Designing a minibinder against FMN-dependent NADH:quinone oxidoreductase 1

The target is FMN-dependent NADH:quinone oxidoreductase 1 from Bacillus cereus.

Target sequence: MSKVLFVKANDRPAEQAVSSKMYETFVSTYKEANPNTEITELDLFALDLPYYGNIAISGGYKRSQGMELTAEEEKAVATVDQYLNQFLEADKVVFAFPLWNFTVPAPLITYISYLSQAGKTFKYTANGPEGLVGGKKVVVLGARGSDYSSEQMAPMEMAVNYVTTVLGFWGITNPETVVIEGHNQYPDRSQQIVEEGLENVKKVAAKF

Starting binder sequence: QEDVYTLEDLRDALEELAEEAEEKGEPISVKEAIELLEQFLENNPDIDEDEEDAADMTLDYFFHKHDGPGFLEALLDFRAAHH

Predicted starting complex, target first:
Amino acid sequence: MSKVLFVKANDRPAEQAVSSKMYETFVSTYKEANPNTEITELDLFALDLPYYGNIAISGGYKRSQGMELTAEEEKAVATVDQYLNQFLEADKVVFAFPLWNFTVPAPLITYISYLSQAGKTFKYTANGPEGLVGGKKVVVLGARGSDYSSEQMAPMEMAVNYVTTVLGFWGITNPETVVIEGHNQYPDRSQQIVEEGLENVKKVAAKF
Amino acid sequence: QEDVYTLEDLRDALEELAEEAEEKGEPISVKEAIELLEQFLENNPDIDEDEEDAADMTLDYFFHKHDGPGFLEALLDFRAAHH
Repeated sequence: MSKVLFVKANDRPAEQAVSSKMYETFVSTYKEANPNTEITELDLFALDLPYYGNIAISGGYKRSQGMELTAEEEKAVATVDQYLNQFLEADKVVFAFPLWNFTVPAPLITYISYLSQAGKTFKYTANGPEGLVGGKKVVVLGARGSDYSSEQMAPMEMAVNYVTTVLGFWGITNPETVVIEGHNQYPDRSQQIVEEGLENVKKVAAKF
Repeated sequence: QEDVYTLEDLRDALEELAEEAEEKGEPISVKEAIELLEQFLENNPDIDEDEEDAADMTLDYFFHKHDGPGFLEALLDFRAAHH
């Protein structure tokens, strides 16, 4: 039985946020087409996600070596394990996020940091690092108010590029990506841009 | 090169690599560090998944400890192969 994990990284409601509309459209389309699938929805802004720092990094290392952990390290490692195992168990994953200040919202950075674990999502080989989760099917849903498609603007897009780069490092090299962009830059075309983008979201969701 | 049989051997060999690089004023070689991990794995063919993960974590922690020159170099090599 397929397990699907939906990851939402926007605390604004769908009425106010295009990435939230993309998320709701994908989830509703997918649920309608797959009514008996095991689905988990993860709303990152609704969670308490401690920063991924030295306590978690040292705790993970110490545990791997059979060393004693402090209470703080045990708590930090347990939190990382919770989200890492949830991700590892999913056959399909969907990420939905806006571009805020060049990149993704902060909770998504923390969540991705929890998932980047040597021996779990990637490993080191004689030929360099190798991804371990390339068998997962992943969709990336990105929304940005400005149009980043030009050669001048593309390097400034560090939200979808960041996520797809990390997914590639984990072995997911060609995730399906749906982007809605320019809806704030072109206000007279905003409704058309969003409506056309949401139709693309439905098509991807129906084939997922 | 010392024989790398235990996780402690791996840790010690990695730190020797870092000391040698510092003495020469050179960056730590990611390739040599990975070769130490491969030596450990070759010497432990019956290793279980948890111990293999621990070996990967040992190398990853070493890269983090040294402010990521190995992690950044590995990421750049991945990008070159991917593009």

All structures here are computer models, and every effect on binding is predicted from them rather than measured.

What does D53T/D60V, in helix 3 of the binder, do to the starting design?

Result: The pair is predicted to be harmless. Thr53 still touches target Gly119 but lacks Asp53's salt bridge to Lys120. Val60 gives up Asp60's contacts with target Ala118 and Tyr124, while binder Glu38 gains a hydrogen bond to that tyrosine, perhaps compensating. The starting design remains the template, the best design so far, from which each mutant is made.

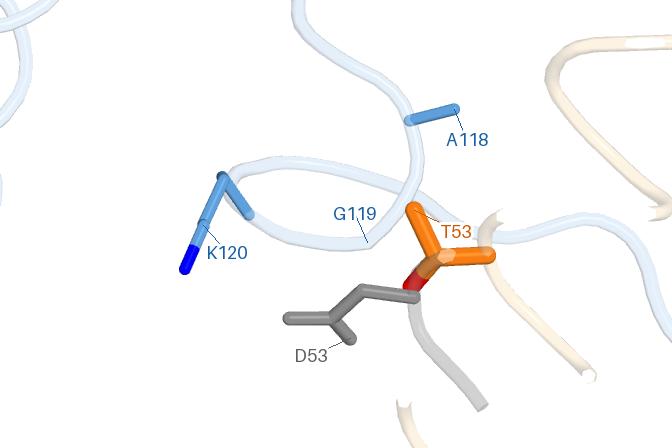
D53T beside target Ala118, Gly119 and Lys120, with the old side chain gray, the new one orange and target residues blue. These views use one predicted model apiece and draw its polar contacts as dashes; a bond that most other predictions lack is treated as absent in the text.

How does M57H/A74F, in helices 3 and 4, fare?

Result: Predicted affinity decreases. In the template, Met57 lies against target Tyr61 and Ser64, and Ala74 against target Pro129. The mutant cannot be placed reliably, so its contacts are unknown. A polar histidine may replace methionine poorly, or phenylalanine may be too bulky beside the proline.

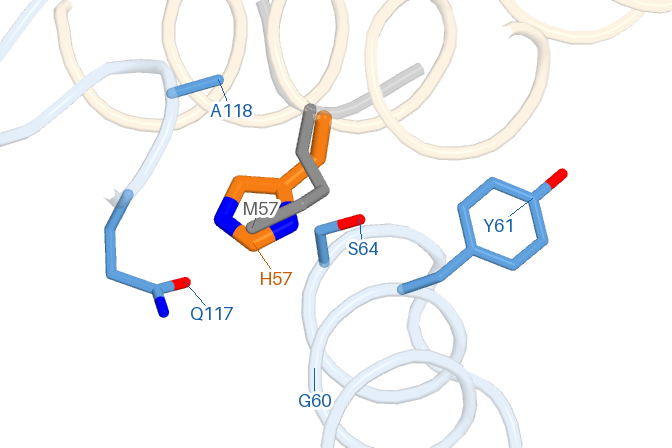
M57H with target Gly60, Tyr61, Ser64, Gln117 and Ala118.

What follows from R11E/F78M, in helices 1 and 4?

Result: The modelled interaction is about as strong as before. Binder position 11 switches its hydrogen bond from target Gln65 to target Tyr61. Flexible Met78 keeps Phe78's contacts with target Gly168 and Phe169 and adds Thr165 and Val166, but binder Phe71 and Leu75 leave Phe169. Gains and losses may cancel, and the template stays.

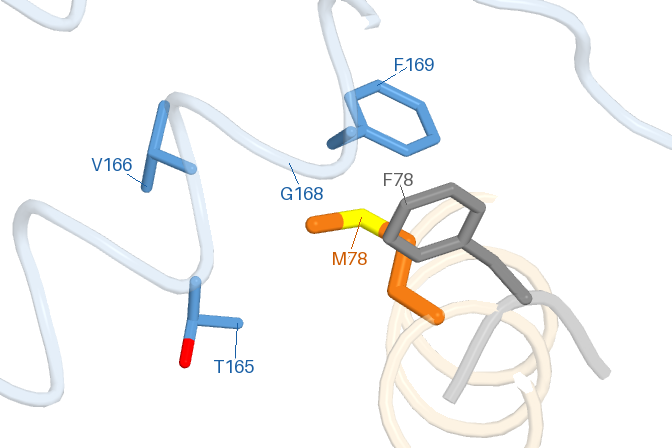
F78M with target Thr165, Val166, Gly168 and Phe169.

What happens when R11L/D60M makes two charged positions hydrophobic?

Result: This mutant is expected to hurt binding. It removes the side chains that hydrogen-bond to target Gln65 and Tyr124, and no dependable bound structure emerges. Since valine is tolerated at binder position 60, losing the aspartate is unlikely to be the whole explanation.

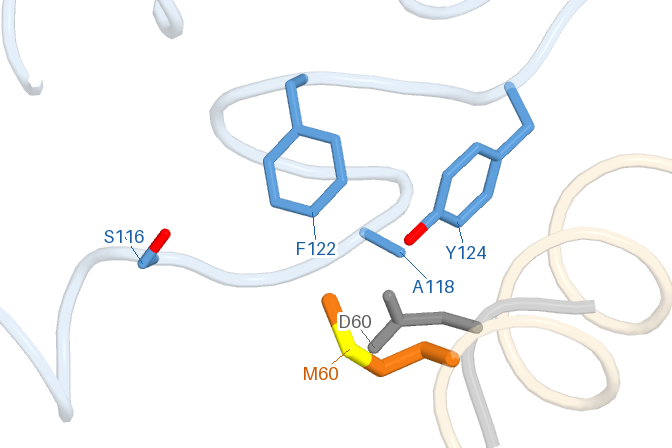
D60M with target Ser116, Ala118, Phe122 and Tyr124.

And R11L/Y61W, which pairs the same leucine with a larger ring in helix 3?

Result: The modelled interaction probably gets weaker. Leu11 loses Arg11's hydrogen bond to target Gln65 and only grazes target Tyr61. Binder Trp61 keeps the old ring's contacts with target Ile57 and Tyr61 and adds Ser58, but some packing on target Pro129 and Phe169 disappears. Both Leu11 mutants fall behind, hinting that this position prefers a hydrogen-bonding group, though neither isolates it.

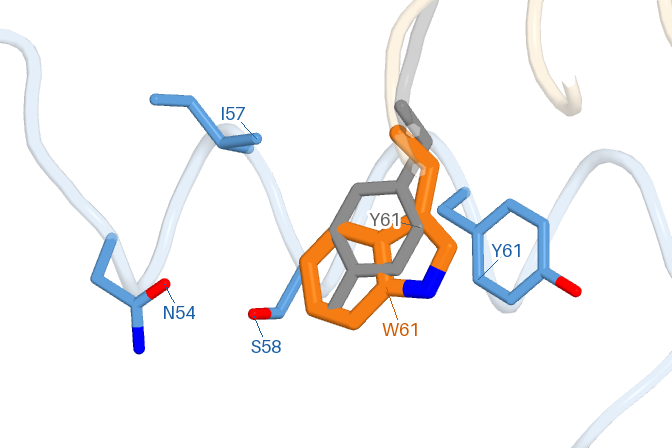
Binder Y61W with target Asn54, Ile57, Ser58 and Tyr61.

What is the effect of M57I/F71G, in helix 3 and the following loop?

Result: Predicted affinity increases, and this mutant becomes the template. Binder Ile57 covers target Tyr61 and Ser64 just as methionine does. Gly71 gives up the ring's contact with target Phe169, but its backbone hydrogen-bonds to target Tyr124. In helix 4, Leu72 now meets target Phe169, Leu75 reaches target Pro129, and Phe78 moves from target Gly168 and Phe169 to Asn127. Removing the ring may let this helix settle differently, though either substitution could supply the gain.

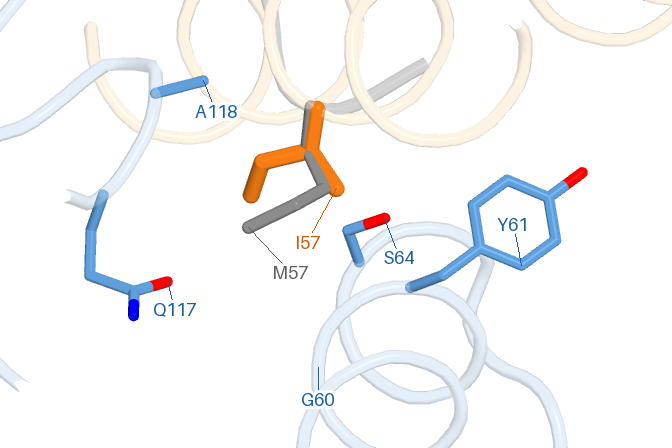
M57I with target Gly60, Tyr61, Ser64, Gln117 and Ala118.

How does the new template respond to L72W/F78M, both in helix 4?

Result: Predicted affinity hardly moves. Leu72 rests on target Phe169, whereas Trp72 only brushes it and Thr165. Met78 keeps Phe78's contacts with target Asn127 and Gly128 but not Ala126. Helix 1 gains packing while Gly71 loses its hydrogen bond, possibly an even trade, and neither substitution is kept.

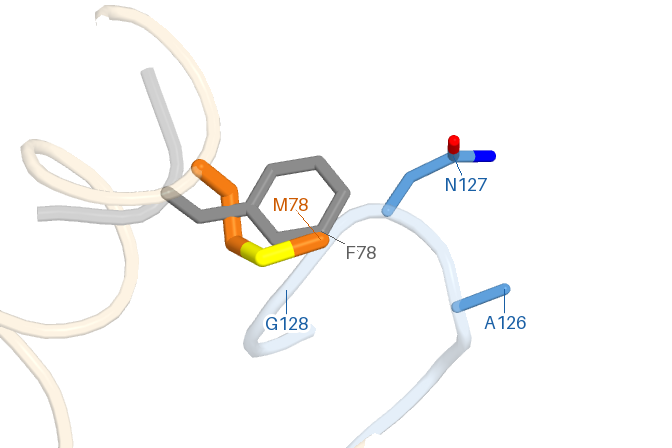
F78M with target Ala126, Asn127 and Gly128.

What if L72W/L75F makes two helix 4 leucines aromatic?

Result: The change is predicted to be neutral, so the template stands. Trp72 adds target Thr165 to leucine's Phe169 contact, and Phe75 adds target Gly128 to Pro129. Losses elsewhere, including binder Ala74's contact with that proline, may offset the larger rings.

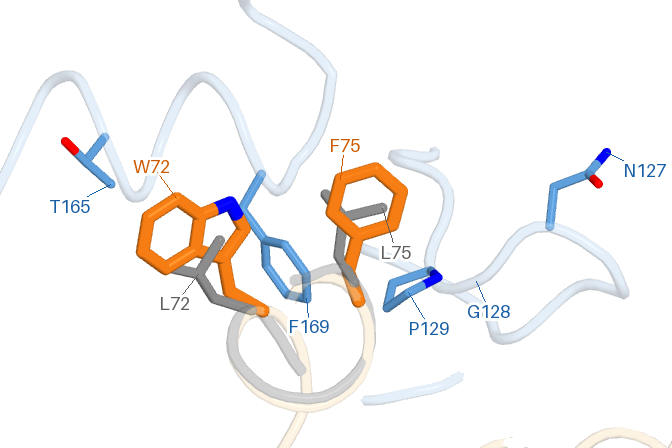
L72W/L75F with target Asn127, Gly128, Pro129, Thr165 and Phe169.

What does T58N/D60L do in helix 3?

Result: The modelled interaction gets much weaker. The template's Thr58 and Asp60 hydrogen-bond to target Gln65 and Tyr124 respectively, but the mutant's placement is too uncertain to interpret. Asparagine may miss threonine's bonding geometry. Alternatively, leucine and methionine may be too long for a site that accepts aspartate or valine.

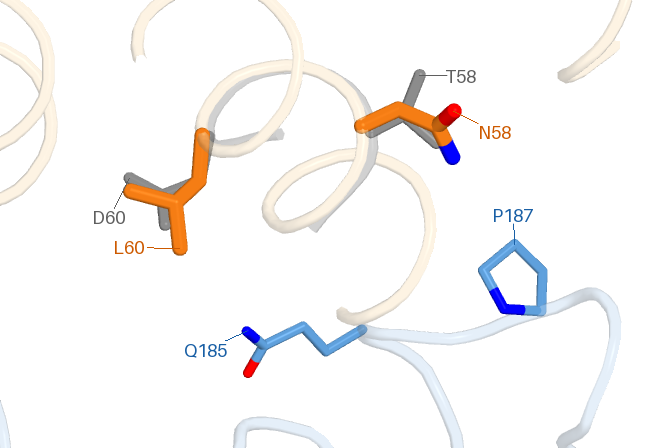
T58N/D60L with target Gln185 and Pro187, the old binder superimposed on the new pose.

What comes of enlarging alanines in helices 3 and 4 with A54L/A74Y?

Result: This is predicted to be very harmful. Ala54 sits against target Ser64 and Ala74 against target Pro129, and their replacements yield no trustworthy complex. Both mutants with a ring at position 74 lose ground, suggesting limited room there, although Leu54 could also cause crowding.

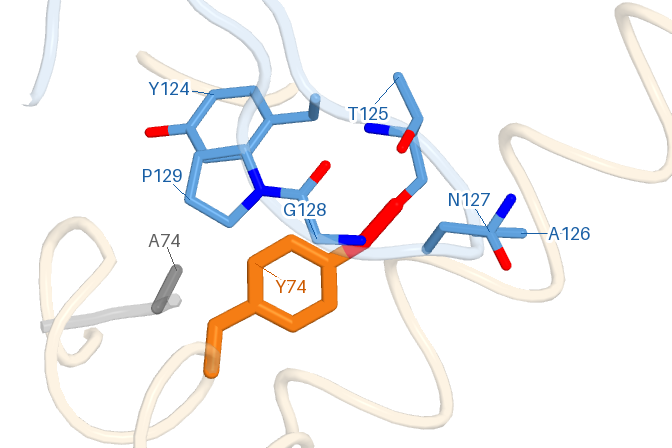
A74Y with the target stretch from Tyr124 to Pro129.

How does R11E/H64Y, in helices 1 and 3, compare with the template?

Result: It is expected to help slightly, and both substitutions are carried forward. Glu11 trades arginine's hydrogen bond to target Gln65 for a hydrogen bond and packing with target Tyr61. Tyr64 retains histidine's contact with target Ile57 and adds a hydrogen bond to Asn54, plausibly through its longer reach. R11E appears earlier in a neutral pair, which points toward Tyr64 without establishing its share.

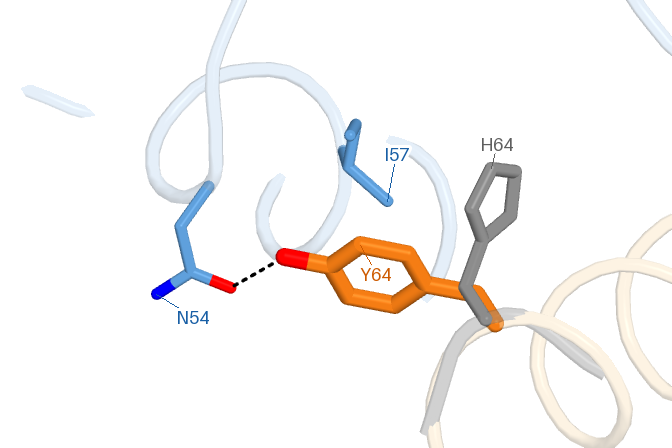
H64Y with target Asn54 and Ile57.

What does L75F/F78M do in helix 4 of this template?

Result: Predicted binding is essentially unchanged, and the pair is set aside. Phe75 touches target Pro129 and Phe169, and Met78 touches target Asn127 and Gly128, as the old residues do. These hydrophobic side chains seem interchangeable here, even though binder Glu38 and Leu72 lose contacts.

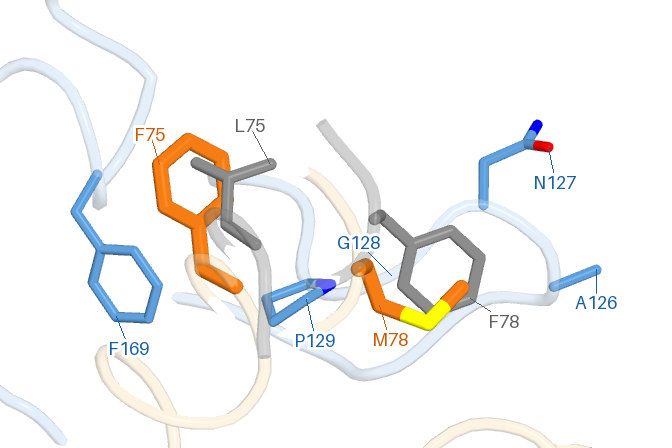
L75F/F78M with target Ala126, Asn127, Gly128, Pro129 and Phe169.

What about L72W/H82K, at opposite ends of helix 4?

Result: The modelled interaction gets slightly stronger, making this the template. Trp72 spans target Thr165 and Phe169, where leucine meets only Phe169. Neither histidine nor lysine at position 82 makes lasting contact with the target. The broader indole ring may contribute, but the other Trp72 mutants are neutral, so the gain belongs to the pair in this background.

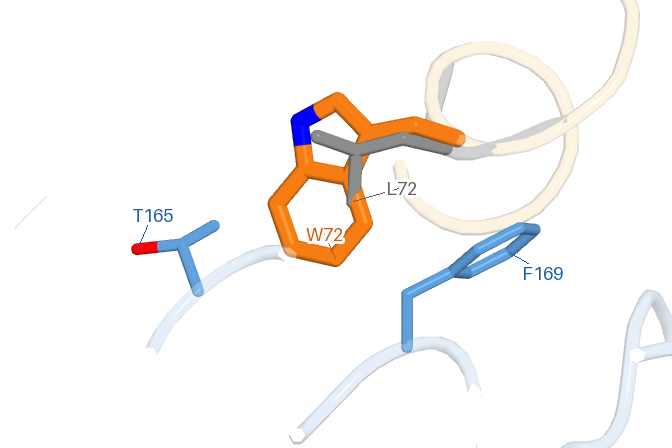
L72W with target Thr165 and Phe169.

How does D53V/L75F, in helices 3 and 4, turn out?

Result: It is predicted to be harmless, and the template is retained. Val53 touches target Gly119 and Lys120 but cannot form aspartate's salt bridge, which again looks dispensable. Unlike leucine, Phe75 misses target Phe169, lying along Tyr124, Thr125 and Gly128 as well as Pro129. Binder Trp72 meanwhile exchanges target Thr165 for Pro129.

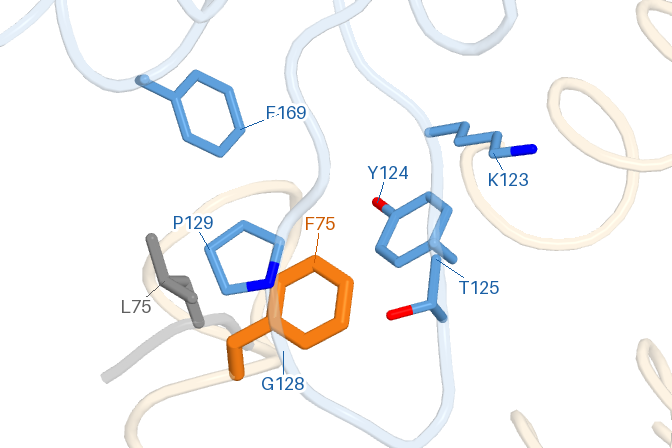
L75F with target Lys123, Tyr124, Thr125, Gly128, Pro129 and Phe169.

What is the effect of L41E/L75F, in helices 2 and 4?

Result: Predicted affinity decreases. Phe75 keeps leucine's contact with target Pro129 but loses Phe169, while position 41 has no consistent target partner before or after. The contacts do not clearly explain the drop. Because Phe75 is tolerated in other mutants, the new charge at position 41 is the likelier cause, perhaps by disturbing the binder's own packing.

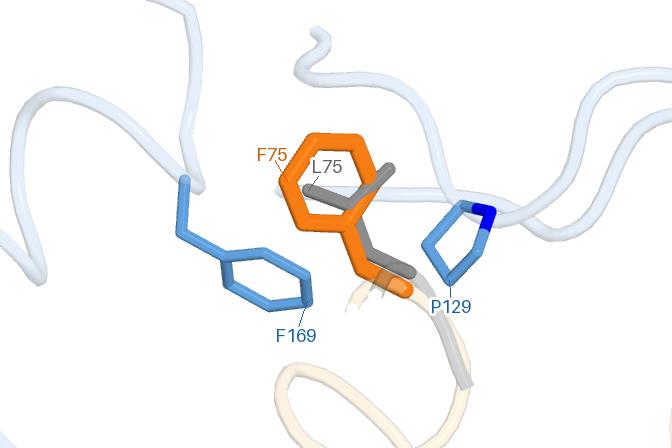
L75F with target Pro129 and Phe169.

The best design overall carries R11E/M57I/H64Y/F71G/L72W/H82K. Its predicted binding is far better than the starting design's, and its interface is modelled with moderate confidence.

Final binder sequence: QEDVYTLEDLEDALEELAEEAEEKGEPISVKEAIELLEQFLENNPDIDEDEEDAADITLDYFFYKHDGPGGWEALLDFRAAKH

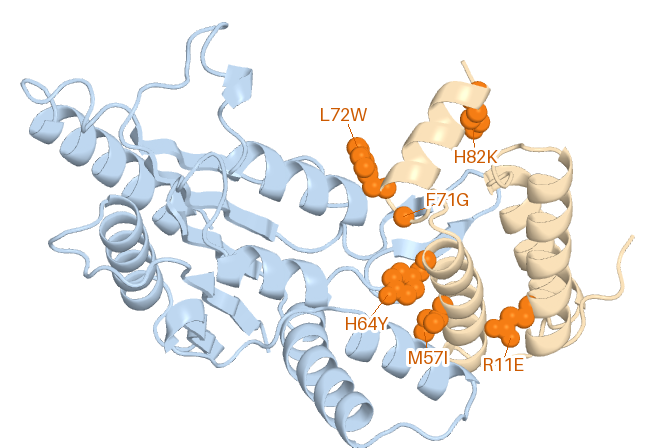
The whole final complex, with the target pale blue, the binder pale orange and side chains that differ from the start as orange spheres.

The predictions favor a binder that surrounds target Tyr124, with hydrogen bonds from Asp56, Asp60 and the Gly71 backbone and hydrophobic packing from Ile34, Leu59 and Phe63. Along the target helix from Asn54 to Gln65, they favor nonpolar binder residues at 54 and 57 and hydrogen-bonding ones at 11, 58, 61 and 64. In helix 4 they favor hydrophobic side chains: Trp72 against target Thr165 and Phe169, small Ala74 and either leucine or phenylalanine at 75 against target Pro129, and phenylalanine or methionine at 78. The salt bridge from binder Asp53 appears optional.

Since all substitutions come in pairs, the warnings are tentative. The predictions disfavor bulky residues at binder positions 54 and 74, leucine or methionine at 60, leucine at 11, histidine at 57, asparagine at 58 and glutamate at 41.